User: I want to learn how a binder can grip a surface that offers few greasy patches and a lot of charge. The target is a YmaF family protein from Bacillota. At this site, arginines sit near acidic side chains, among small polar residues, with only a few valines and cysteines for oily contact. A binder has to pair those charges correctly and still bury some hydrophobic surface. The binder is a 66-residue minibinder made of helices.
Target sequence: MEEIIMGKKYCEEKCQNPYYHVHSYAIYTQVDDCHRHIIRGVTSPAPDTPGHKHDFEGTTSCNEGHTHCYHGCTEKPKYMCNGHIHDFCGKTSCDEGHKHRYQGTTDRDRRSFCR
Starting binder sequence: SPEMAAREAEAERLGFDAMSDYSMYRALKRAFPKFRRWSPDRLRRTAERVNRAPDIDAGIDEALRQ

Modelled complex:
Amino acid sequence: MEEIIMGKKYCEEKCQNPYYHVHSYAIYTQVDDCHRHIIRGVTSPAPDTPGHKHDFEGTTSCNEGHTHCYHGCTEKPKYMCNGHIHDFCGKTSCDEGHKHRYQGTTDRDRRSFCR
Amino acid sequence: SPEMAAREAEAERLGFDAMSDYSMYRALKRAFPKFRRWSPDRLRRTAERVNRAPDIDAGIDEALRQ
Repeated sequence: MEEIIMGKKYCEEKCQNPYYHVHSYAIYTQVDDCHRHIIRGVTSPAPDTPGHKHDFEGTTSCNEGHTHCYHGCTEKPKYMCNGHIHDFCGKTSCDEGHKHRYQGTTDRDRRSFCR
Repeated sequence: SPEMAAREAEAERLGFDAMSDYSMYRALKRAFPKFRRWSPDRLRRTAERVNRAPDIDAGIDEALRQ
């Protein structure tokens, strides 16, 4: 994150590089313990290289008085005519005696800009 | 854990009522270098708005136009 220590030139080049991109996502978890949560977020940036993947992490919506944490890595890209998407799945942290499975697909890639 | 307590304290210090909104704030700051230059209050309000938008990308696009 703090590319400053490695040099401004590298950070500016990375920030201006059109290959670096992110994906938003918004899904419901599967129901467990008679409720579900919303998982909404944006992946970590990655360059658009063959087979690339994105890390993701976050905290679910607060439902039934609690939240869950989640983290993971997407699948490889699935390309289409105007960009690509990634599938992802996983399980949340165990909170209040349960966890939730989730699966979904990201939105289409969008560029990550410095400016 | 001490790490989770620190994150909860940071969220409270920045004025977040919901950890999911703090989560979006961190994601936007990580994803978009332009947002790293915004004040914490401005980015917090932006994250709250984006996290409630029907379309996350449309919310981000509007924020980047400001």
What should I keep in mind before we take the edits one by one?

Advisor: Every structure and every binding change discussed here is the output of a prediction model, and none has been tested in the lab. In the starting model, the binder's D57 and D61 form salt bridges with the target's R110, and its R30 pairs with the target's E57. The binder's I56 and I60 lie against R40 and R110, while F32 covers V22, R110 and S112. Each variant is compared with the parent, the best design so far.

User: Start with R37→Y on helix 3. What happens?

Advisor: This variant is predicted to bind much more weakly, so the parent stays as it is. R37 only grazes the target's C114 and R115, and Y37 has no lasting contact with the target at all. Losing so slight a touch doesn't account for so large a predicted drop, and the contacts offer no better reason.

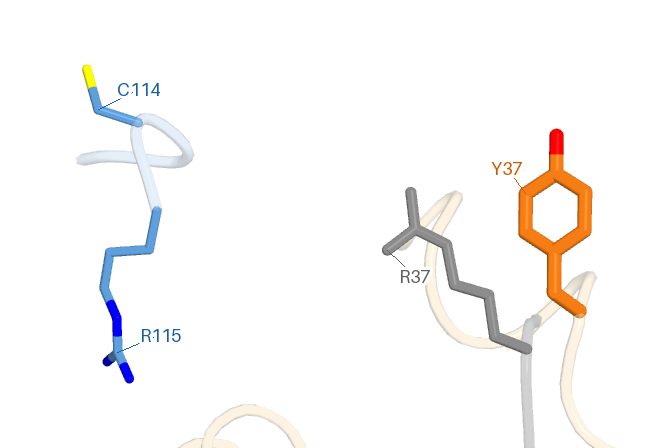
Close-up of R37→Y, with the old side chain gray, the new one orange and the target's C114 and R115 blue. The close-ups each come from a single predicted structure, whose polar contacts are dashed; a bond that most other predictions lack is treated as absent in the text.

User: Next, I60→V on helix 5, a trim of one carbon.

Advisor: Predicted affinity decreases sharply, and the parent is kept. I60 lies against the target's R110. The model can't place the variant reliably, so there are no new contacts to read. Valine is also greasy but smaller, so it may cover R110 less well, though that is only an inference.

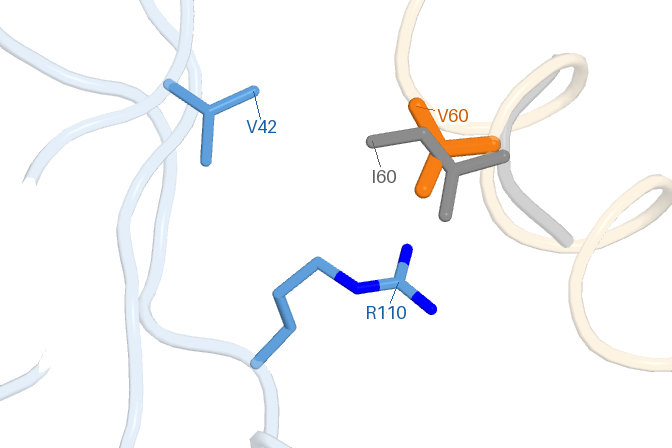
Close-up of I60→V laid onto the parent's pose, with the target's V42 and R110.

User: What about S23→E on helix 2?

Advisor: It is predicted to be strongly deleterious, and the parent is unchanged. S23 rests on the target's G58 and T59, and its side chain hydrogen-bonds to the backbone of T59. No dependable pose emerges with E23. A likely reason is that glutamate is larger and negatively charged, at a spot next to the target's own E57.

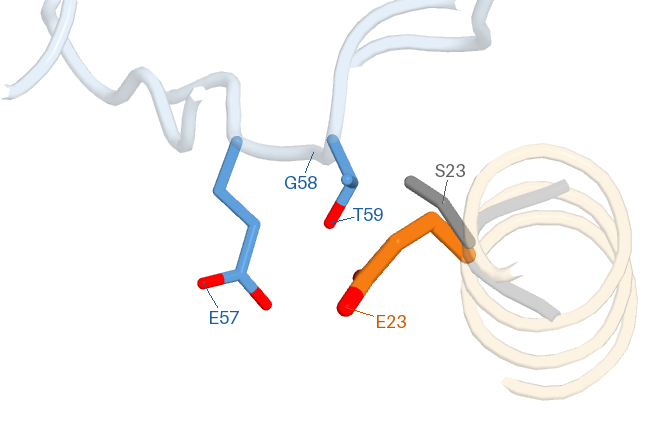
Close-up of S23→E laid onto the parent's pose, with the target's E57, G58 and T59.

User: Now P33→L, at helix 3.

Advisor: This edit is expected to reduce affinity by a wide margin, so P33 stays. The proline packs against the target's C15, F113 and C114. Leucine is hydrophobic too, so a loss of greasy character isn't the explanation. The variant's pose is too uncertain to show what goes wrong.

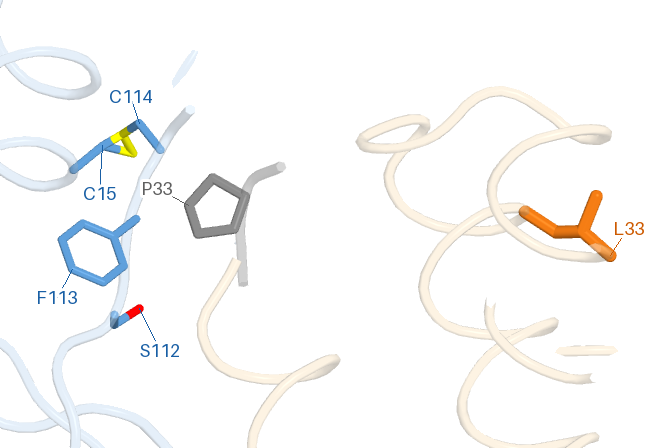
Close-up of P33→L laid onto the parent's pose, with the target's C15, S112, F113 and C114.

User: Take three together: A31→I + R36→K + D61→I.

Advisor: The combination is predicted to weaken binding greatly, and the parent stands. A31 gives a backbone hydrogen bond to the target's S112, R36 has no lasting contact, and D61 forms a salt bridge with R110. The model settles on no trustworthy pose for the variant. Isoleucine has no charge with which to pair R110, which probably hurts, but the three edits can't be separated.

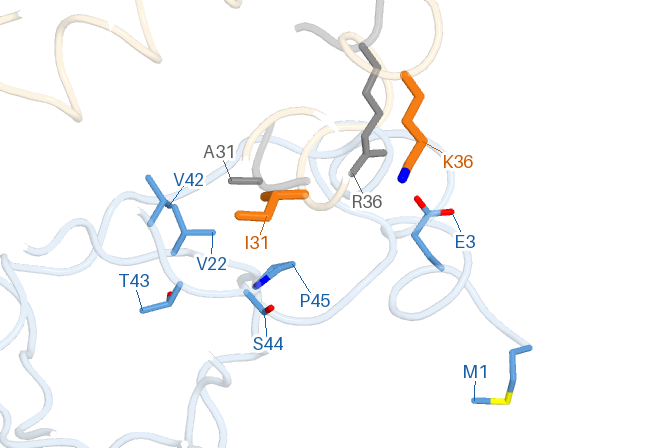
Close-up of A31→I and R36→K, with the target's M1, E3, V22, V42, T43, S44 and P45.

User: And R7→A + P33→A + R36→K?

Advisor: Again the variant is predicted to bind far more weakly, and the parent is retained. R7 only skims the target's E57, P33 packs on C15, F113 and C114, and R36 touches nothing steadily. The variant's own pose is unreliable. Alanine is smaller than proline, so cover over the cysteines may shrink, but the data don't say which edit matters most.

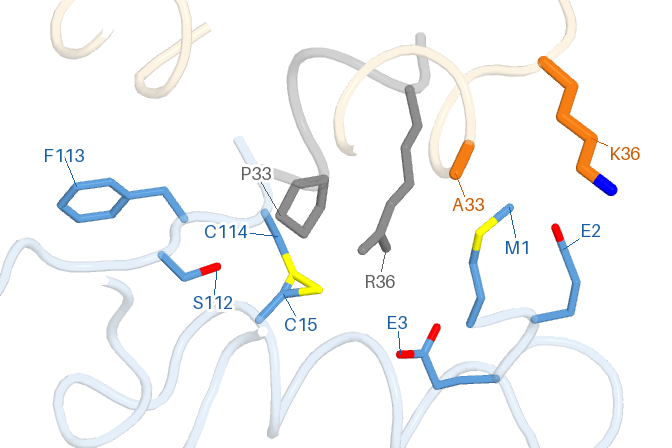
Close-up of P33→A and R36→K laid onto the parent's pose, with the target's M1, E2, E3, C15, S112, F113 and C114.

User: E48→Q on helix 4 swaps a charged side chain for a neutral one of similar size. How does it fare?

Advisor: It is predicted to strengthen binding, so Q48 joins the parent. Neither E48 nor Q48 has a steady contact with the target, and the binder's M24 even loses its packing on R40. The interface contacts therefore don't explain the gain.

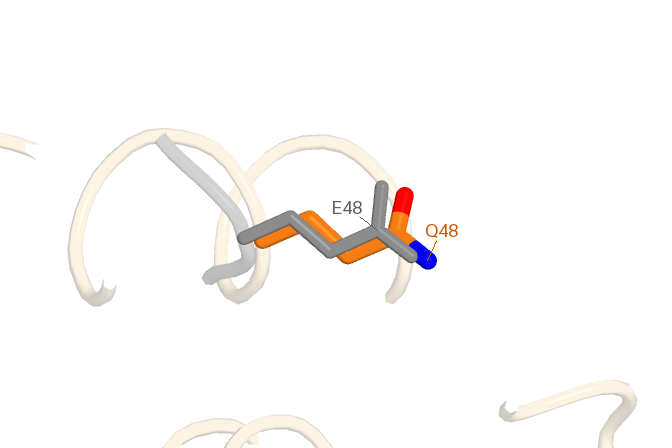
Close-up of E48→Q, with no target residue near enough to be drawn.

User: With Q48 in place, what does G59→A on helix 5 do?

Advisor: Predicted affinity falls steeply, and G59 is kept. Position 59 touches no target residue before or after the edit. The one recorded loss is elsewhere, a hydrogen bond between the binder's N51 side chain and the target's R40. That seems too little to explain the size of the effect, so the cause stays open.

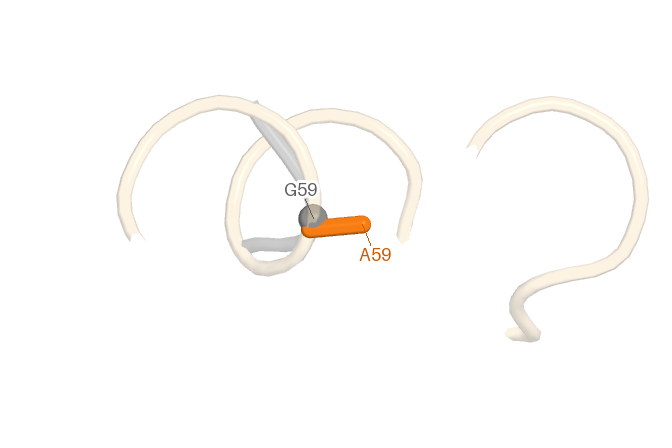
Close-up of G59→A, with no target residue near enough to be drawn.

User: Consider S23→Q + F32→E + D57→T.

Advisor: The trio is predicted to be highly deleterious, and the parent doesn't change. S23 sits on G58 and T59, and F32 packs on V22, R110 and S112. D57 makes a salt bridge with R110 and a hydrogen bond to S24, despite lying close to the like-charged D107. With no dependable pose for the variant, its contacts are unknown. Threonine can't replace the charge that pairs with R110, which is one plausible cost among three.

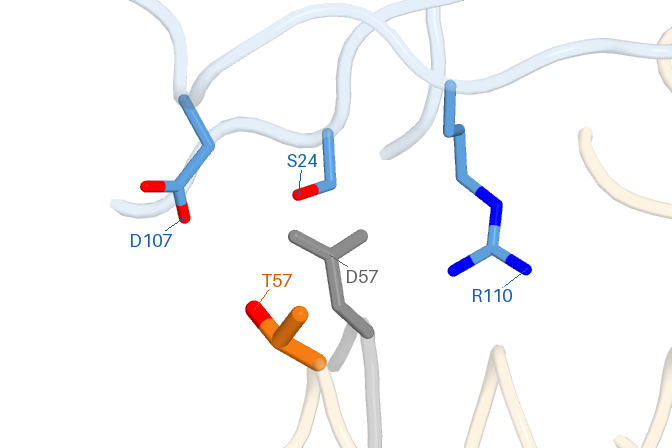
Close-up of D57→T laid onto the parent's pose, with the target's S24, D107 and R110.

User: How about S23→N + V50→Y + I60→W?

Advisor: This one is expected to reduce affinity substantially, so none of the three is adopted. N23 keeps the contacts of S23 and adds a hydrogen bond to the backbone of R40, while W60 reaches V22, S24 and V42 as well as R110. But Y50 loses the backbone hydrogen bond that V50 gave R40, as does A53, and R30 lets go of the backbone of V42. The bulkier side chains may gain surface at their neighbors' expense.

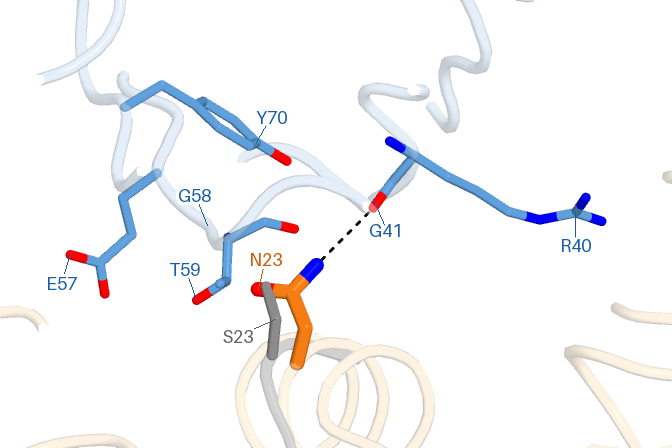
Close-up of S23→N, with the target's R40, G41, E57, G58, T59 and Y70.

User: Next is M4→R + E12→R + T46→L.

Advisor: Predicted affinity increases, and all three edits enter the parent alongside Q48. M4 packs on the target's T59, T67, H68 and C69. R4 keeps only C69 from that group but forms a salt bridge with D95, a natural match of opposite charges. Positions 12 and 46 touch nothing on the target, so the credit can't be assigned to one edit. N51 also loses its side-chain hydrogen bond to R40 here, so that loss need not be harmful.

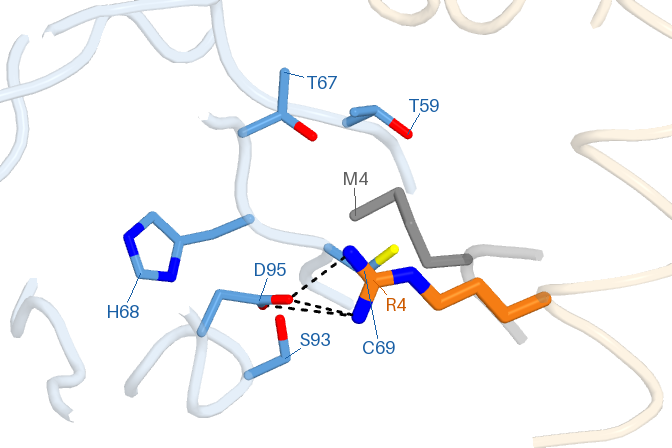
Close-up of M4→R, with the target's T59, T67, H68, C69, S93 and D95.

User: On that new parent, try M19→H + N51→A + I56→Q.

Advisor: The variant is predicted to bind far more weakly, and the parent holds. H19 still packs on T59, and A51 still gives R40 a hydrogen bond, because the backbone makes it. The clearest local change is at 56: isoleucine packs on S24, R40 and G41, whereas Q56 has just a hydrogen bond to the backbone of G41. Swapping greasy cover for a polar side chain may contribute. The whole pose also shifts, so other causes are possible.

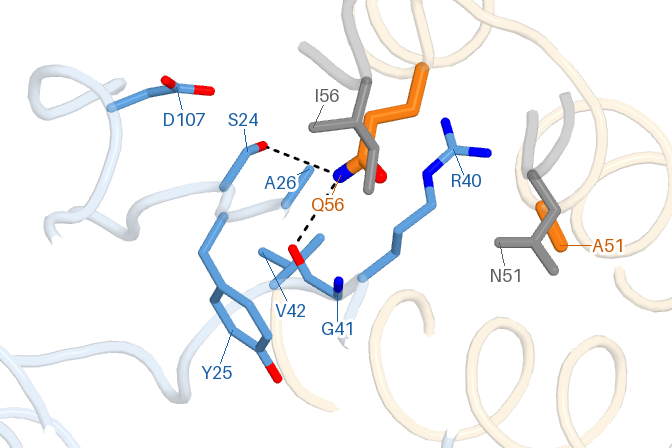
Close-up of N51→A and I56→Q, with the target's S24, Y25, A26, R40, G41, V42 and D107.

User: And R4→F + D57→S + L64→D?

Advisor: It is predicted to weaken binding, plainly though not drastically, so the parent remains. F4 still packs on C69 but loses the salt bridge with D95. S57 hydrogen-bonds to R110 but can't form the salt bridge that D57 makes, and D64 leaves C114, where L64 packs. Two lost charge pairs are a reasonable explanation, though the shares can't be divided.

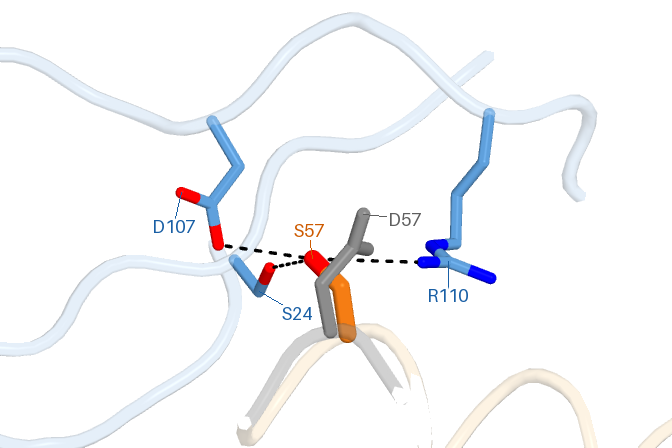
Close-up of D57→S, with the target's S24, D107 and R110.

User: What about A31→Y + P33→L + I56→E?

Advisor: A large loss of affinity is predicted, and the parent is untouched. There are new contacts: Y31 packs on V42, T43, S44 and P45, L33 reaches C11, C15 and C114, and E56 forms a salt bridge with R40. In exchange, position 31 gives up V22 and its backbone hydrogen bond to S112, position 56 leaves G41, and R30 loses the backbone of V42. The added contacts evidently don't compensate in the model, and no single edit can be blamed.

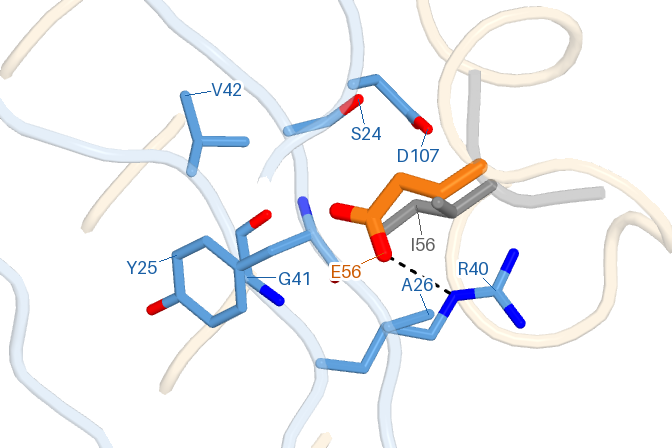
Close-up of I56→E, with the target's S24, Y25, A26, R40, G41, V42 and D107.

User: Now F32→Y + I56→H + D61→Y.

Advisor: This set is predicted to be severely deleterious, and the parent stays. Y32 keeps V22 and S112 but loses R110. H56 holds on to S24, adding a hydrogen bond, but leaves R40 and G41. Y61 only brushes R110, where D61 forms a salt bridge, and I60 comes away from R110 as the pose shifts. Weaker engagement of R110 is the likeliest common thread.

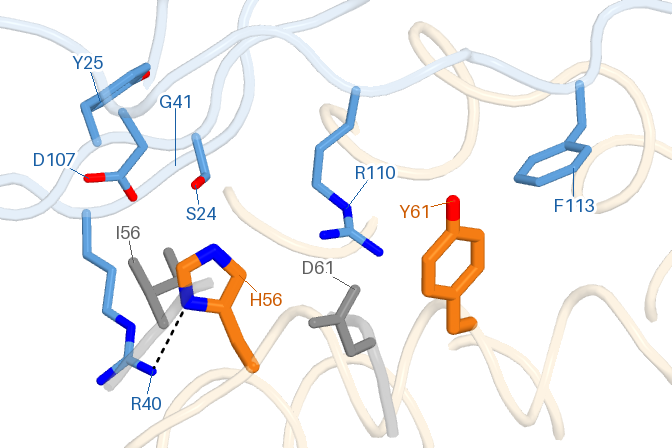
Close-up of I56→H and D61→Y, with the target's S24, Y25, R40, G41, D107, R110 and F113.

User: K34→A removes a charge on helix 3. Does that matter?

Advisor: It is predicted to be neutral, so the parent is left alone. K34 has no steady contact in this parent, and neither does A34. The model also drops R30's hydrogen bond to the backbone of V42 and I60's packing on R110, yet predicted affinity hardly moves. Single contacts that vanish from a model shouldn't be read too strictly.

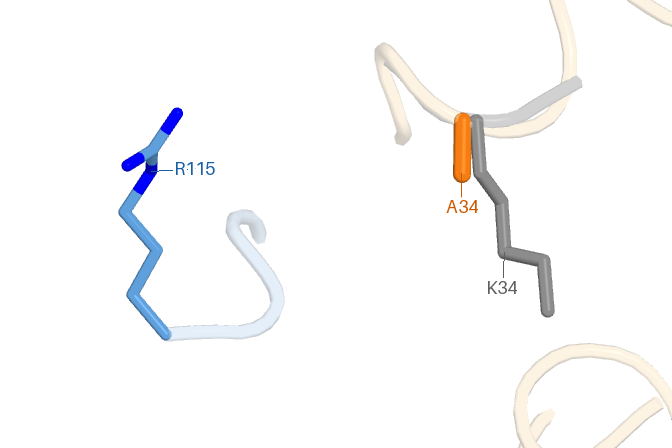
Close-up of K34→A, with the target's R115.

User: Then S20→D + I56→L + D57→E?

Advisor: Binding is predicted to be much weaker, and the parent is unchanged. S20 just grazes T59, T60 and S61, I56 packs on S24, R40 and G41, and D57 pairs with R110. Leucine stays greasy and glutamate stays negative, so two of these swaps look mild. Without a reliable pose, the contacts can't show which edit does the damage.

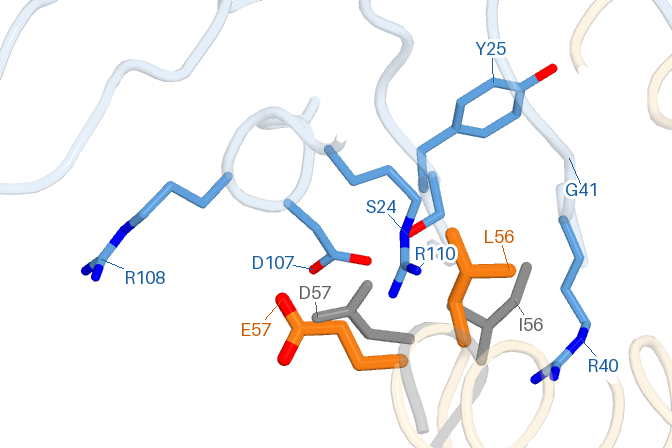
Close-up of I56→L and D57→E laid onto the parent's pose, with the target's S24, Y25, R40, G41, D107, R108 and R110.

User: Which design comes out best overall?

Advisor: It is the parent carrying M4→R, E12→R, T46→L and E48→Q, and it is predicted to bind far more tightly than the starting design.
Best design sequence: SPERAAREAEARRLGFDAMSDYSMYRALKRAFPKFRRWSPDRLRRLAQRVNRAPDIDAGIDEALRQ

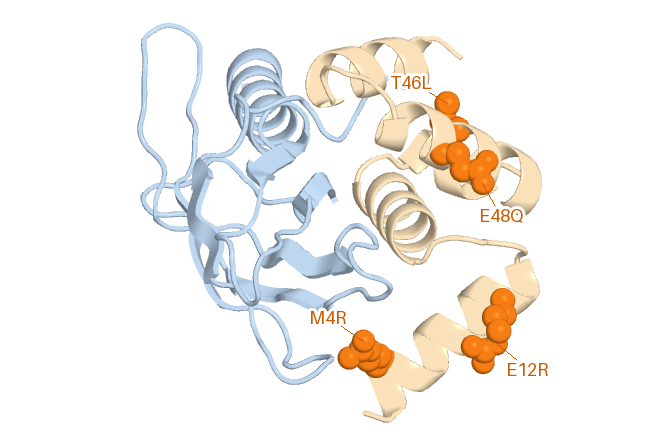
The whole complex, with the target pale blue, the binder pale orange and the side chains that differ from the start shown as orange spheres.

User: So what does this target want from a binder?

Advisor: The predictions favor negative charge facing the target's R110. D57 and D61 supply it, and every variant that changes either one is predicted to be worse, though always with other edits alongside. Even D57→E, which keeps the charge, sits in a losing set.

Beside those acids, the predictions favor greasy side chains of the right size. I60 is the best supported, since trimming it to valine alone is costly. I56 belongs against S24, R40 and G41: glutamine, glutamate, histidine and leucine all appear in losing combinations. F32 looks best left as phenylalanine over V22, R110 and S112.

Near G58 and T59, position 23 favors a small polar side chain. Glutamate alone is harmful there, and the sets with glutamine or asparagine also lose. P33 is worth keeping near C15 and C114, since leucine alone is predicted to be poor.

At position 4, a positive charge that can reach D95 while packing on C69 looks useful, but it arrives with two other edits. R30, which pairs with the target's E57, is a sensible residue to preserve, though no variant tests it.

Avoid treating residues without contacts as free to change. G59→A and R37→Y cost a great deal, K34→A costs nothing, and E48→Q helps, all in prediction. Avoid, too, judging a variant by its number of new contacts, because bulky replacements can add several and still be predicted to bind more weakly.